A tyrosine on one helix of the target, with a proline and an alanine close by, marks the site on this HTH araC/xylS-type domain-containing protein from Eubacteriales. The binder is a 68-residue minibinder that meets it with two helices. Every structure and effect described here is computed by a predictive model, and none is measured.

Target sequence: MVLDFADRMSRIRQGEKPTQLTISVSNYVRRHISEKISVEDIAKELFMSRPYLSAKFSHEAGMSLTDFILKQKTEEAKRLLRYSDKSAAAISSYLGFSSQSHFSRVFRKYSGKTPAEYRDKYQR

Starting binder: PPPPTPEEEERMREAIDRGIVALVELYEAVEARYQASSSRRRRRRYRRQLAEIIRAMARLEDAMLALQ

Predicted complex (target, then binder):
């Protein structure tokens, strides 16, 4: 059972501090949001072995690093759907997904809606 | 053999999670001893132990993925 990262971040806002690892990973993902992000690249950036990074992040953040990456990309996709006219294909390409269908499946997994449904409901 | 039940899968995930926590703690304890040691022989032994712990972490990650 892996805790949702959003739940753990809520607890941090309530007085628990994020770990240095959680901060460093979050910063890396934010800086590289438009690229394909591999766990191996993060491990190299942080001077950690890949298995150690994966194990420690899962323990401290309560979710897998892969799930965290995809969740962060989904949040950026939400912003693009609300505040731009970019097509789902353009958003998928911008976020480094291998295909629009993969992007749509990931987006539905983490948002509960297709990109079109999300835009229809929330676009400003 | 029949696939595990949802209850069996949950128990297996929980056991793997406990194993991952234990391996992180062991890794950090051995690494601390490595950093504190000046002996070439002891540092080499600690490096070997760290490599074994890393391989164990990778095996538990594979076991977790197999449950999905």
């Amino acid at each position: 059972m892996v805790l949702d990262f959003a739940d753990r971040m809520s607890r941090i806002r309530q007085g628990e501090k994020p770990t240095q690892l959680t901060i460093s990973v979050s910063n890396y993902v934010r800086r590289h949001i438009s690229e394909k992000i591999s766990v191996e690249d993060i491990a190299k950036e942080l001077f950690m072995s890949r298995p150690y990074l994966s194990a420690k992040f899962s323990h401290e953040a309560g979710m897998s690093l892969t799930d965290f990456i995809l969740k962060q990309k989904t949040e950026e996709a939400k912003r693009l759907l609300r505040y731009s006219d970019k097509s789902a294909a353009a958003i998928s390409s911008y976020l480094g997904f291998s295909s629009q269908s993969h992007f749509s499946r990931v987006f539905r997994k983490y948002s509960g809606k297709t990109p079109a449904e999300y835009r229809d409901k929330y676009q400003r | 053999p029949p696939p595990p039940t949802p209850e069996e899968e949950e128990r297996m995930r929980e056991a793997i999670d406990r194993g991952i926590v234990a391996l992180v703690e062991l890794y950090e304890a051995v690494e601390a001893r490595y950093q504190a040691s000046s002996s070439r022989r002891r540092r080499r032994r600690y490096r070997r132990q760290l490599a074994e712990i890393i391989r164990a972490m990778a095996r538990l990650e594979d076991a977790m993925l197999a449950l999905q």

On binder helix 1, I20 and V24 rest on target A55, V21 on H59 and Y27 on Y52, while E28 reaches Y52 and K56. On helix 2, I54, M57 and A58 gather around target P51, and E61 pairs with R50. Each round alters the baseline, meaning the best design so far.

## Round 1: D17E, E61D

Binder D17 has no lasting contact, while E61 forms a salt bridge with target R50. What happens when D17E and E61D exchange the two acids?

The variant underperforms in silico and cannot be placed reliably on the target. The shorter aspartate may struggle to reach R50, though either substitution could be responsible.

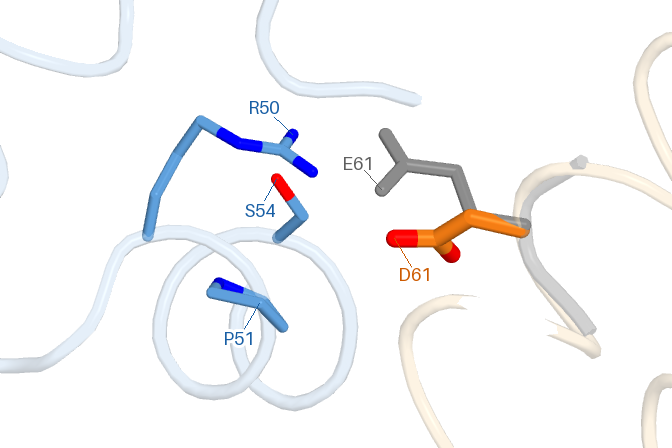
E61D near target R50, P51 and S54, with the old side chain gray, the new one orange and target residues blue. Only one of the repeated predictions is pictured each time, with dashes for its possible hydrogen bonds; a bond that most other predictions lack is treated as absent in the text.

## Round 2: I54S, A58M

How do I54S and A58M affect helix 2, where I54 lies against target P51 and Y52, and A58 against P51?

Predicted binding is weaker, and the binder's position becomes uncertain. Serine probably gives up nonpolar cover of the two rings, and methionine may crowd the proline.

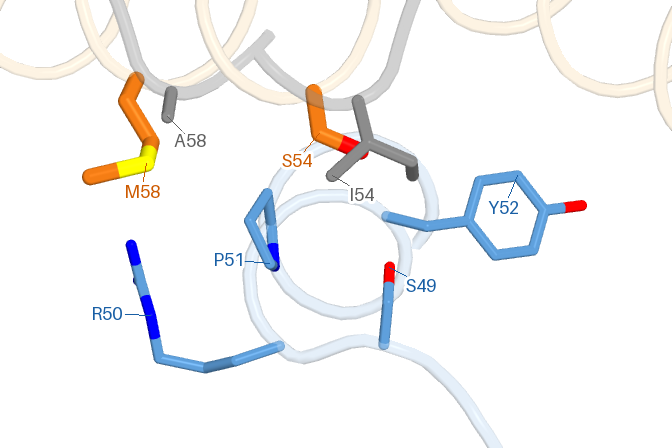
I54S and A58M beside target S49, R50, P51 and Y52.

## Round 3: D17F

What does D17F do, putting an aromatic ring in place of an aspartate with no regular partner?

The predicted effect is negative, so the starting design remains the baseline. No dependable arrangement emerges, leaving no contacts to explain the result.

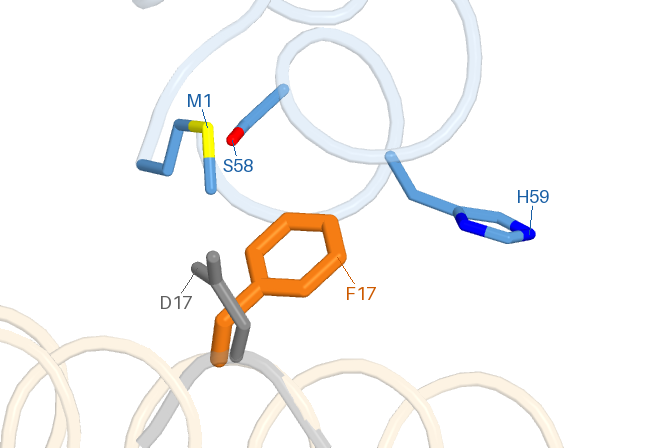
D17F, laid onto the earlier design's pose, near target M1, S58 and H59.

## Round 4: M64E

Binder M64, on helix 2, makes no consistent contact. Does adding a charge through M64E matter?

Predicted binding is essentially unchanged, and the substitution is not kept. The glutamate finds no partner either.

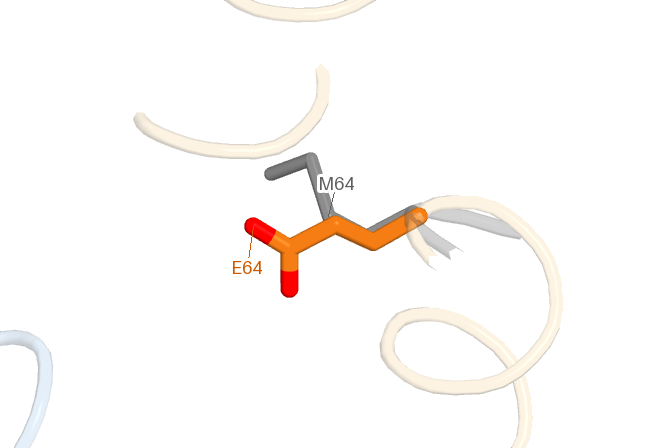
M64E, with no target residue close enough to draw.

## Round 5: D17N, V24F

What follows from D17N and V24F on helix 1, where D17 is unengaged and V24 touches only target A55?

The pair outperforms the baseline in silico and replaces it. N17 hydrogen-bonds to target S58, and F24 spreads across Y52, A55, K56 and H59, plausibly filling space that valine cannot. The binder shifts, bringing V21 onto S58 and both E10 and R13 near target K109, while the E28 salt bridge to K56 and the M57 contact with Y52 disappear. Neither substitution can take sole credit.

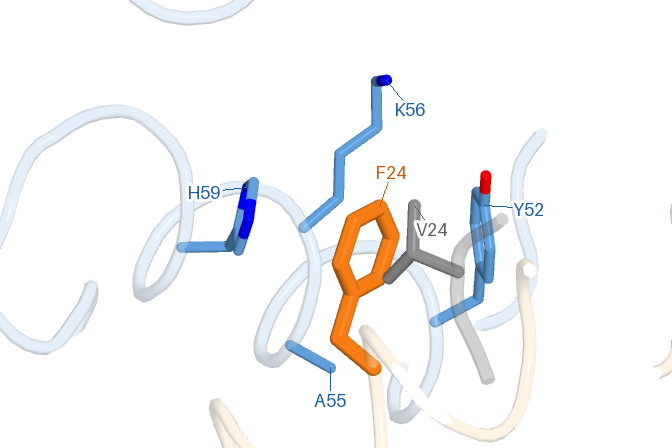
V24F among target Y52, A55, K56 and H59.

## Round 6: M64E

Binder M64 now grazes target S64. How does M64E fare in this setting?

This time it is favored by the calculation and joins the baseline. E64 also only brushes S64, so the contacts do not explain the gain. The same substitution can evidently fare differently once the rest of the design changes.

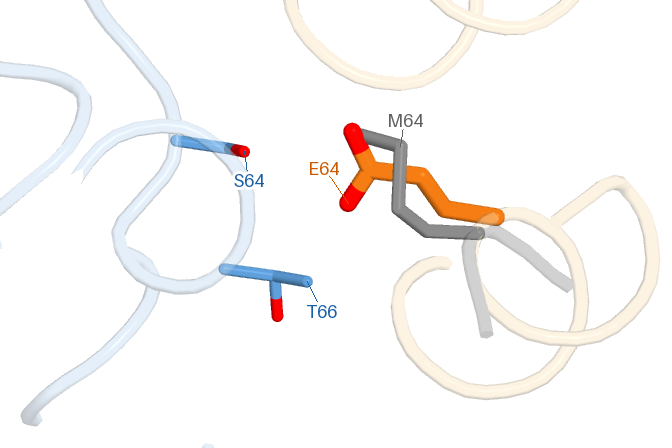
Binder M64E near target S64 and T66.

## Round 7: F24I, E28K, E64D

Binder F24 covers the patch around target A55, E28 hydrogen-bonds to Y52, and E64 skims target S64. What do F24I, E28K and E64D do together?

Predicted binding is much weaker, with no trustworthy placement. Isoleucine lacks the broad ring, and lysine may be repelled by target K56, but the individual effects cannot be separated.

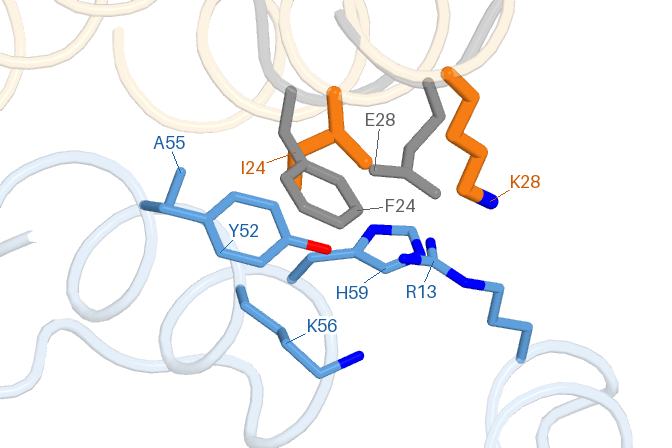
F24I and E28K with target R13, Y52, A55, K56 and H59.

## Round 8: E61L

Binder E61 lies along target R50 and S54, forming a salt bridge with the first and a hydrogen bond with the second. What if E61L makes it nonpolar?

The predicted effect is strongly positive, and L61 is carried forward. Leucine stays against both residues, while binder E64 gains a hydrogen bond to target T66 and I54 leaves P51. Covering the hydrocarbon part of R50 may be worth more than polar bonds that require a glutamate to shed water.

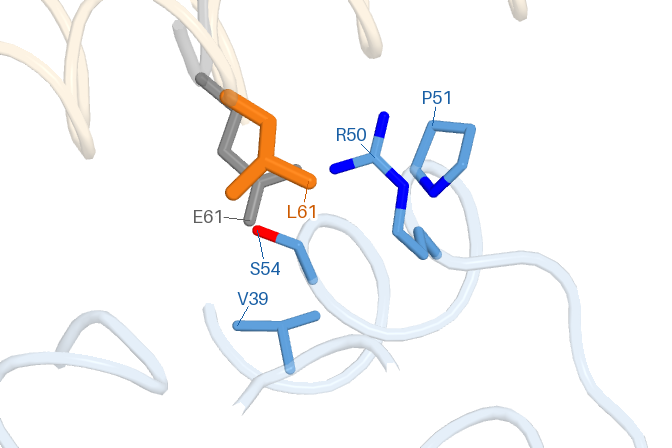
E61L beside target V39, R50, P51 and S54.

## Round 9: N17F, E25R, E31M

On helix 1, N17 hydrogen-bonds to target S58, E25 leans on H59, and E31 has no stable contact. What comes of N17F, E25R and E31M?

Predicted binding is stronger, and all three enter the baseline. F17 lies over target S58 and the loop residues G62, M63 and S64. R25 still meets H59, M31 stays free, and L61 now reaches target V39. The added loop coverage is a plausible contributor, though it is not isolated. Phenylalanine here is disfavored in round 3, so its value may depend on the shifted pose or the other substitutions.

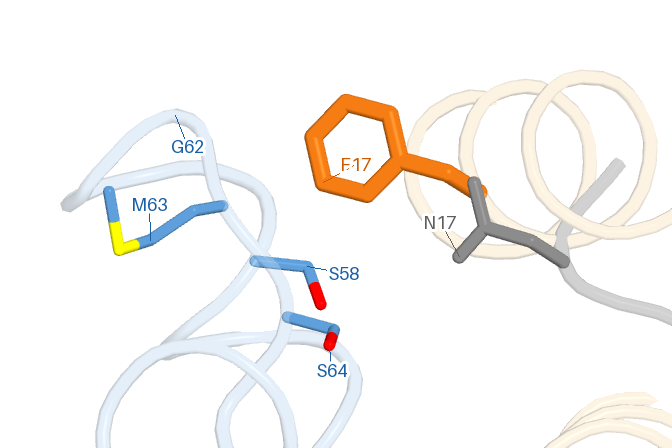
N17F with target S58, G62, M63 and S64.

## Round 10: F17K, F24L

Binder F17 covers target S58 and the loop, and F24 the patch around A55. How does the design respond to F17K and F24L?

It underperforms badly in silico. K17 holds no contact and the binder shifts, regaining the E28 salt bridge to K56 but drawing V21 off S58 and L61 off V39. L24 keeps the ring's partners, so lost loop coverage is a likely cause, although leucine may also fit less fully.

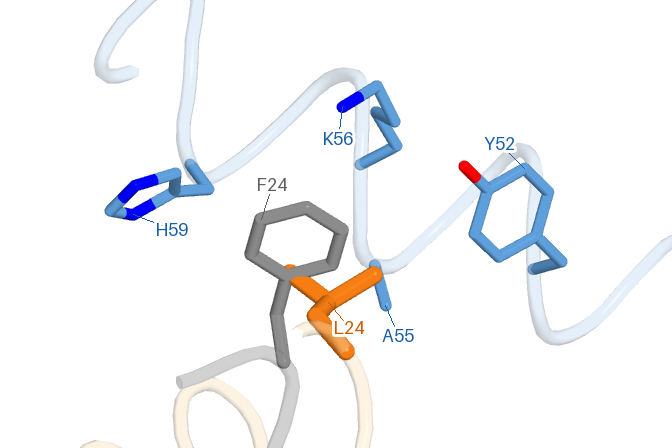
F24L against target Y52, A55, K56 and H59.

## Round 11: V21I

Binder V21 sits against target S58 and H59. What does the extra carbon of V21I bring?

The calculation finds little difference, and valine stays. Isoleucine meets the same residues, suggesting room for a small addition but no reward for it.

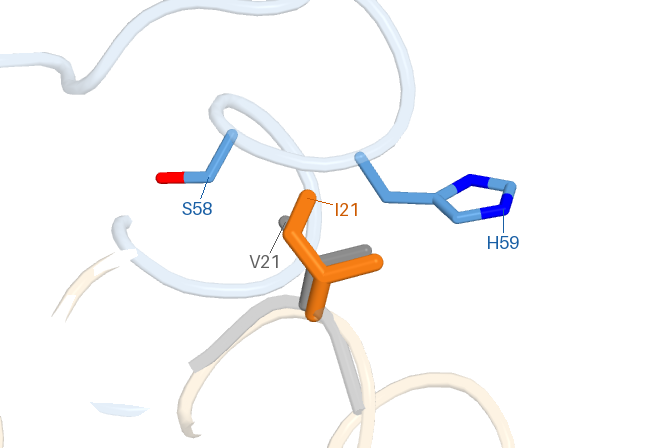
V21I next to target S58 and H59.

## Round 12: R13D, A58M

Binder R13 sits near the like charge of target K109, and A58 rests on P51. What is the effect of R13D with A58M?

The pair is heavily disfavored by the calculation. D13 hardly reaches K109. M58 remains on P51, but I54 loses Y52, and L61 trades V39 and R50 for P51. Methionine's bulk may disturb the seating of helix 2, which would fit round 2, though it is not tested alone.

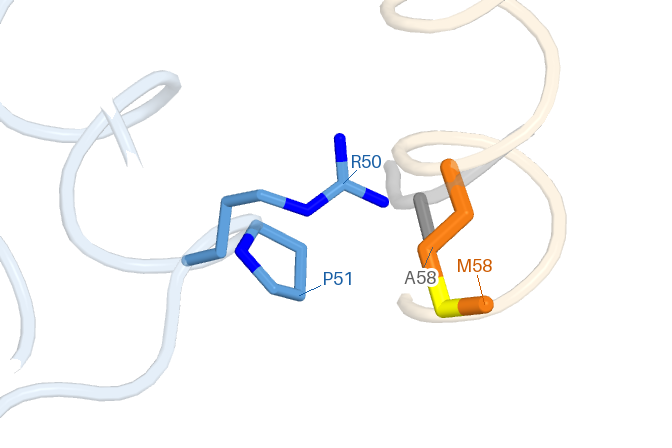
A58M beside target R50 and P51.

## Round 13: L61F

Binder L61 nestles among target V39, R50 and S54. How does the larger side chain of L61F compare?

Predicted binding is far weaker. F61 touches the same residues, but binder E64 loses its hydrogen bond to T66. The site seems to favor leucine's size and shape as well as its nonpolar character.

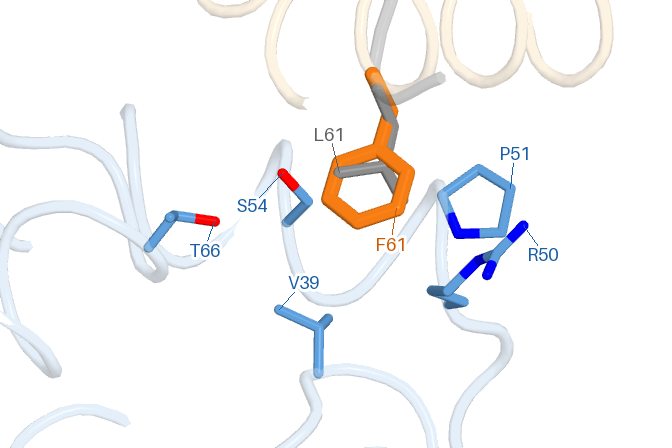
L61F among target V39, R50, P51, S54 and T66.

## Round 14: F24Y

What happens when F24Y adds a hydroxyl to the ring lying on target Y52, A55, K56 and H59?

The predicted effect is sharply negative, and the binder has no reliable position. The hydroxyl may lack room, or be buried without a hydrogen-bond partner.

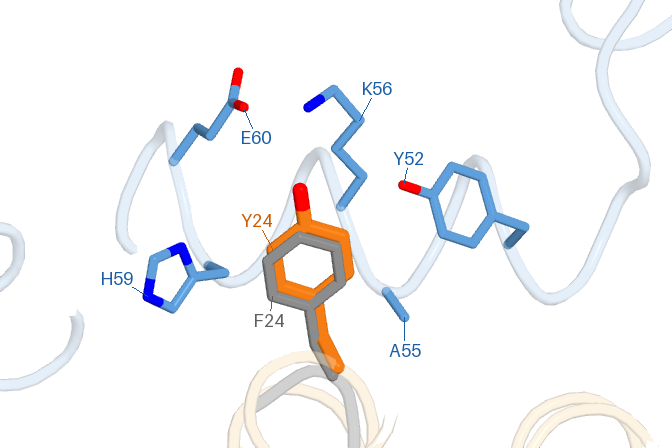
F24Y, laid onto the earlier design's pose, with target Y52, A55, K56, H59 and E60.

## Round 15: V21Y

How does V21Y fare where valine contacts target S58 and H59?

It underperforms in silico by a wide margin. Y21 retains H59 but loses S58, so the ring is probably too large to settle where valine and isoleucine fit.

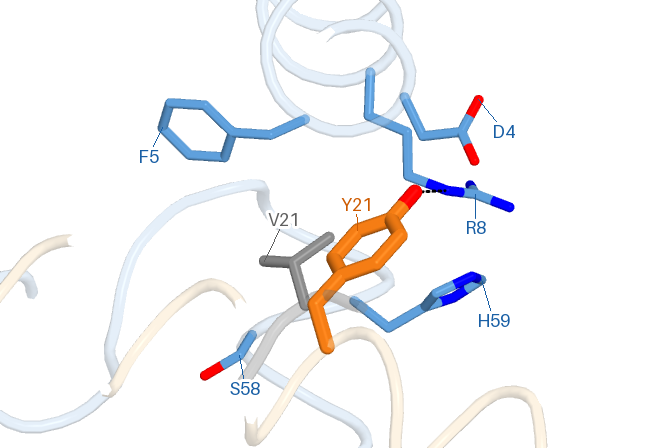
V21Y with target D4, F5, R8, S58 and H59.

## Round 16: F24V, R25E, L61E

Binder F24 spans the patch from target Y52 to H59, R25 touches H59, and L61 meets V39, R50 and S54. What if F24V, R25E and L61E restore the starting residues?

The combination is strongly disfavored by the calculation. V24 misses Y52, E25 only grazes H59, and the binder shifts, pulling F17 off S58 and M63. Salt bridges return from E61 to R50 and from E28 to K56, but apparently cannot make up for the lost packing.

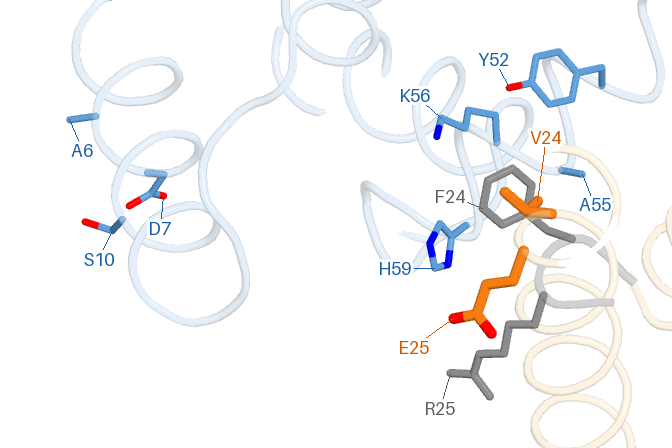
F24V and R25E with target residues including Y52, A55, K56 and H59.

## What the target wants

The best design comes from round 9 and carries D17F, V24F, E25R, E31M, E61L and M64E. It far outperforms the start in silico, and its interface is modelled with confidence.

Final binder: PPPPTPEEEERMREAIFRGIVALFRLYEAVMARYQASSSRRRRRRYRRQLAEIIRAMARLLDAELALQ

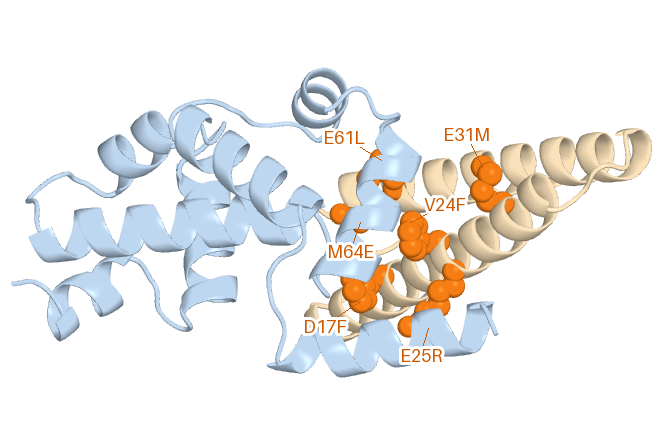
The final complex, with the target pale blue, the binder pale orange and side chains that differ from the start as orange spheres.

The predictions favor closely fitted nonpolar side chains. On binder helix 1, that means phenylalanine at 24 across target Y52, A55, K56 and H59, with valine or isoleucine at 21. With the other retained substitutions in place, phenylalanine at 17 covers the loop beyond S58. Binder Y27, E28 and I54 surround target Y52, while I20 and M57 cover A55.

On helix 2, the clearest preference is leucine at 61, against target V39, R50 and S54. Position 58 probably needs to stay small beside P51. Acids supply polar contacts, with binder D62 pairing with R50 and E64 hydrogen-bonding to T66.

The calculations argue against tyrosine at 21 or 24 and against phenylalanine or glutamate at 61. They also disfavor every tested combination that replaces F24 with a smaller side chain, even when a salt bridge is gained.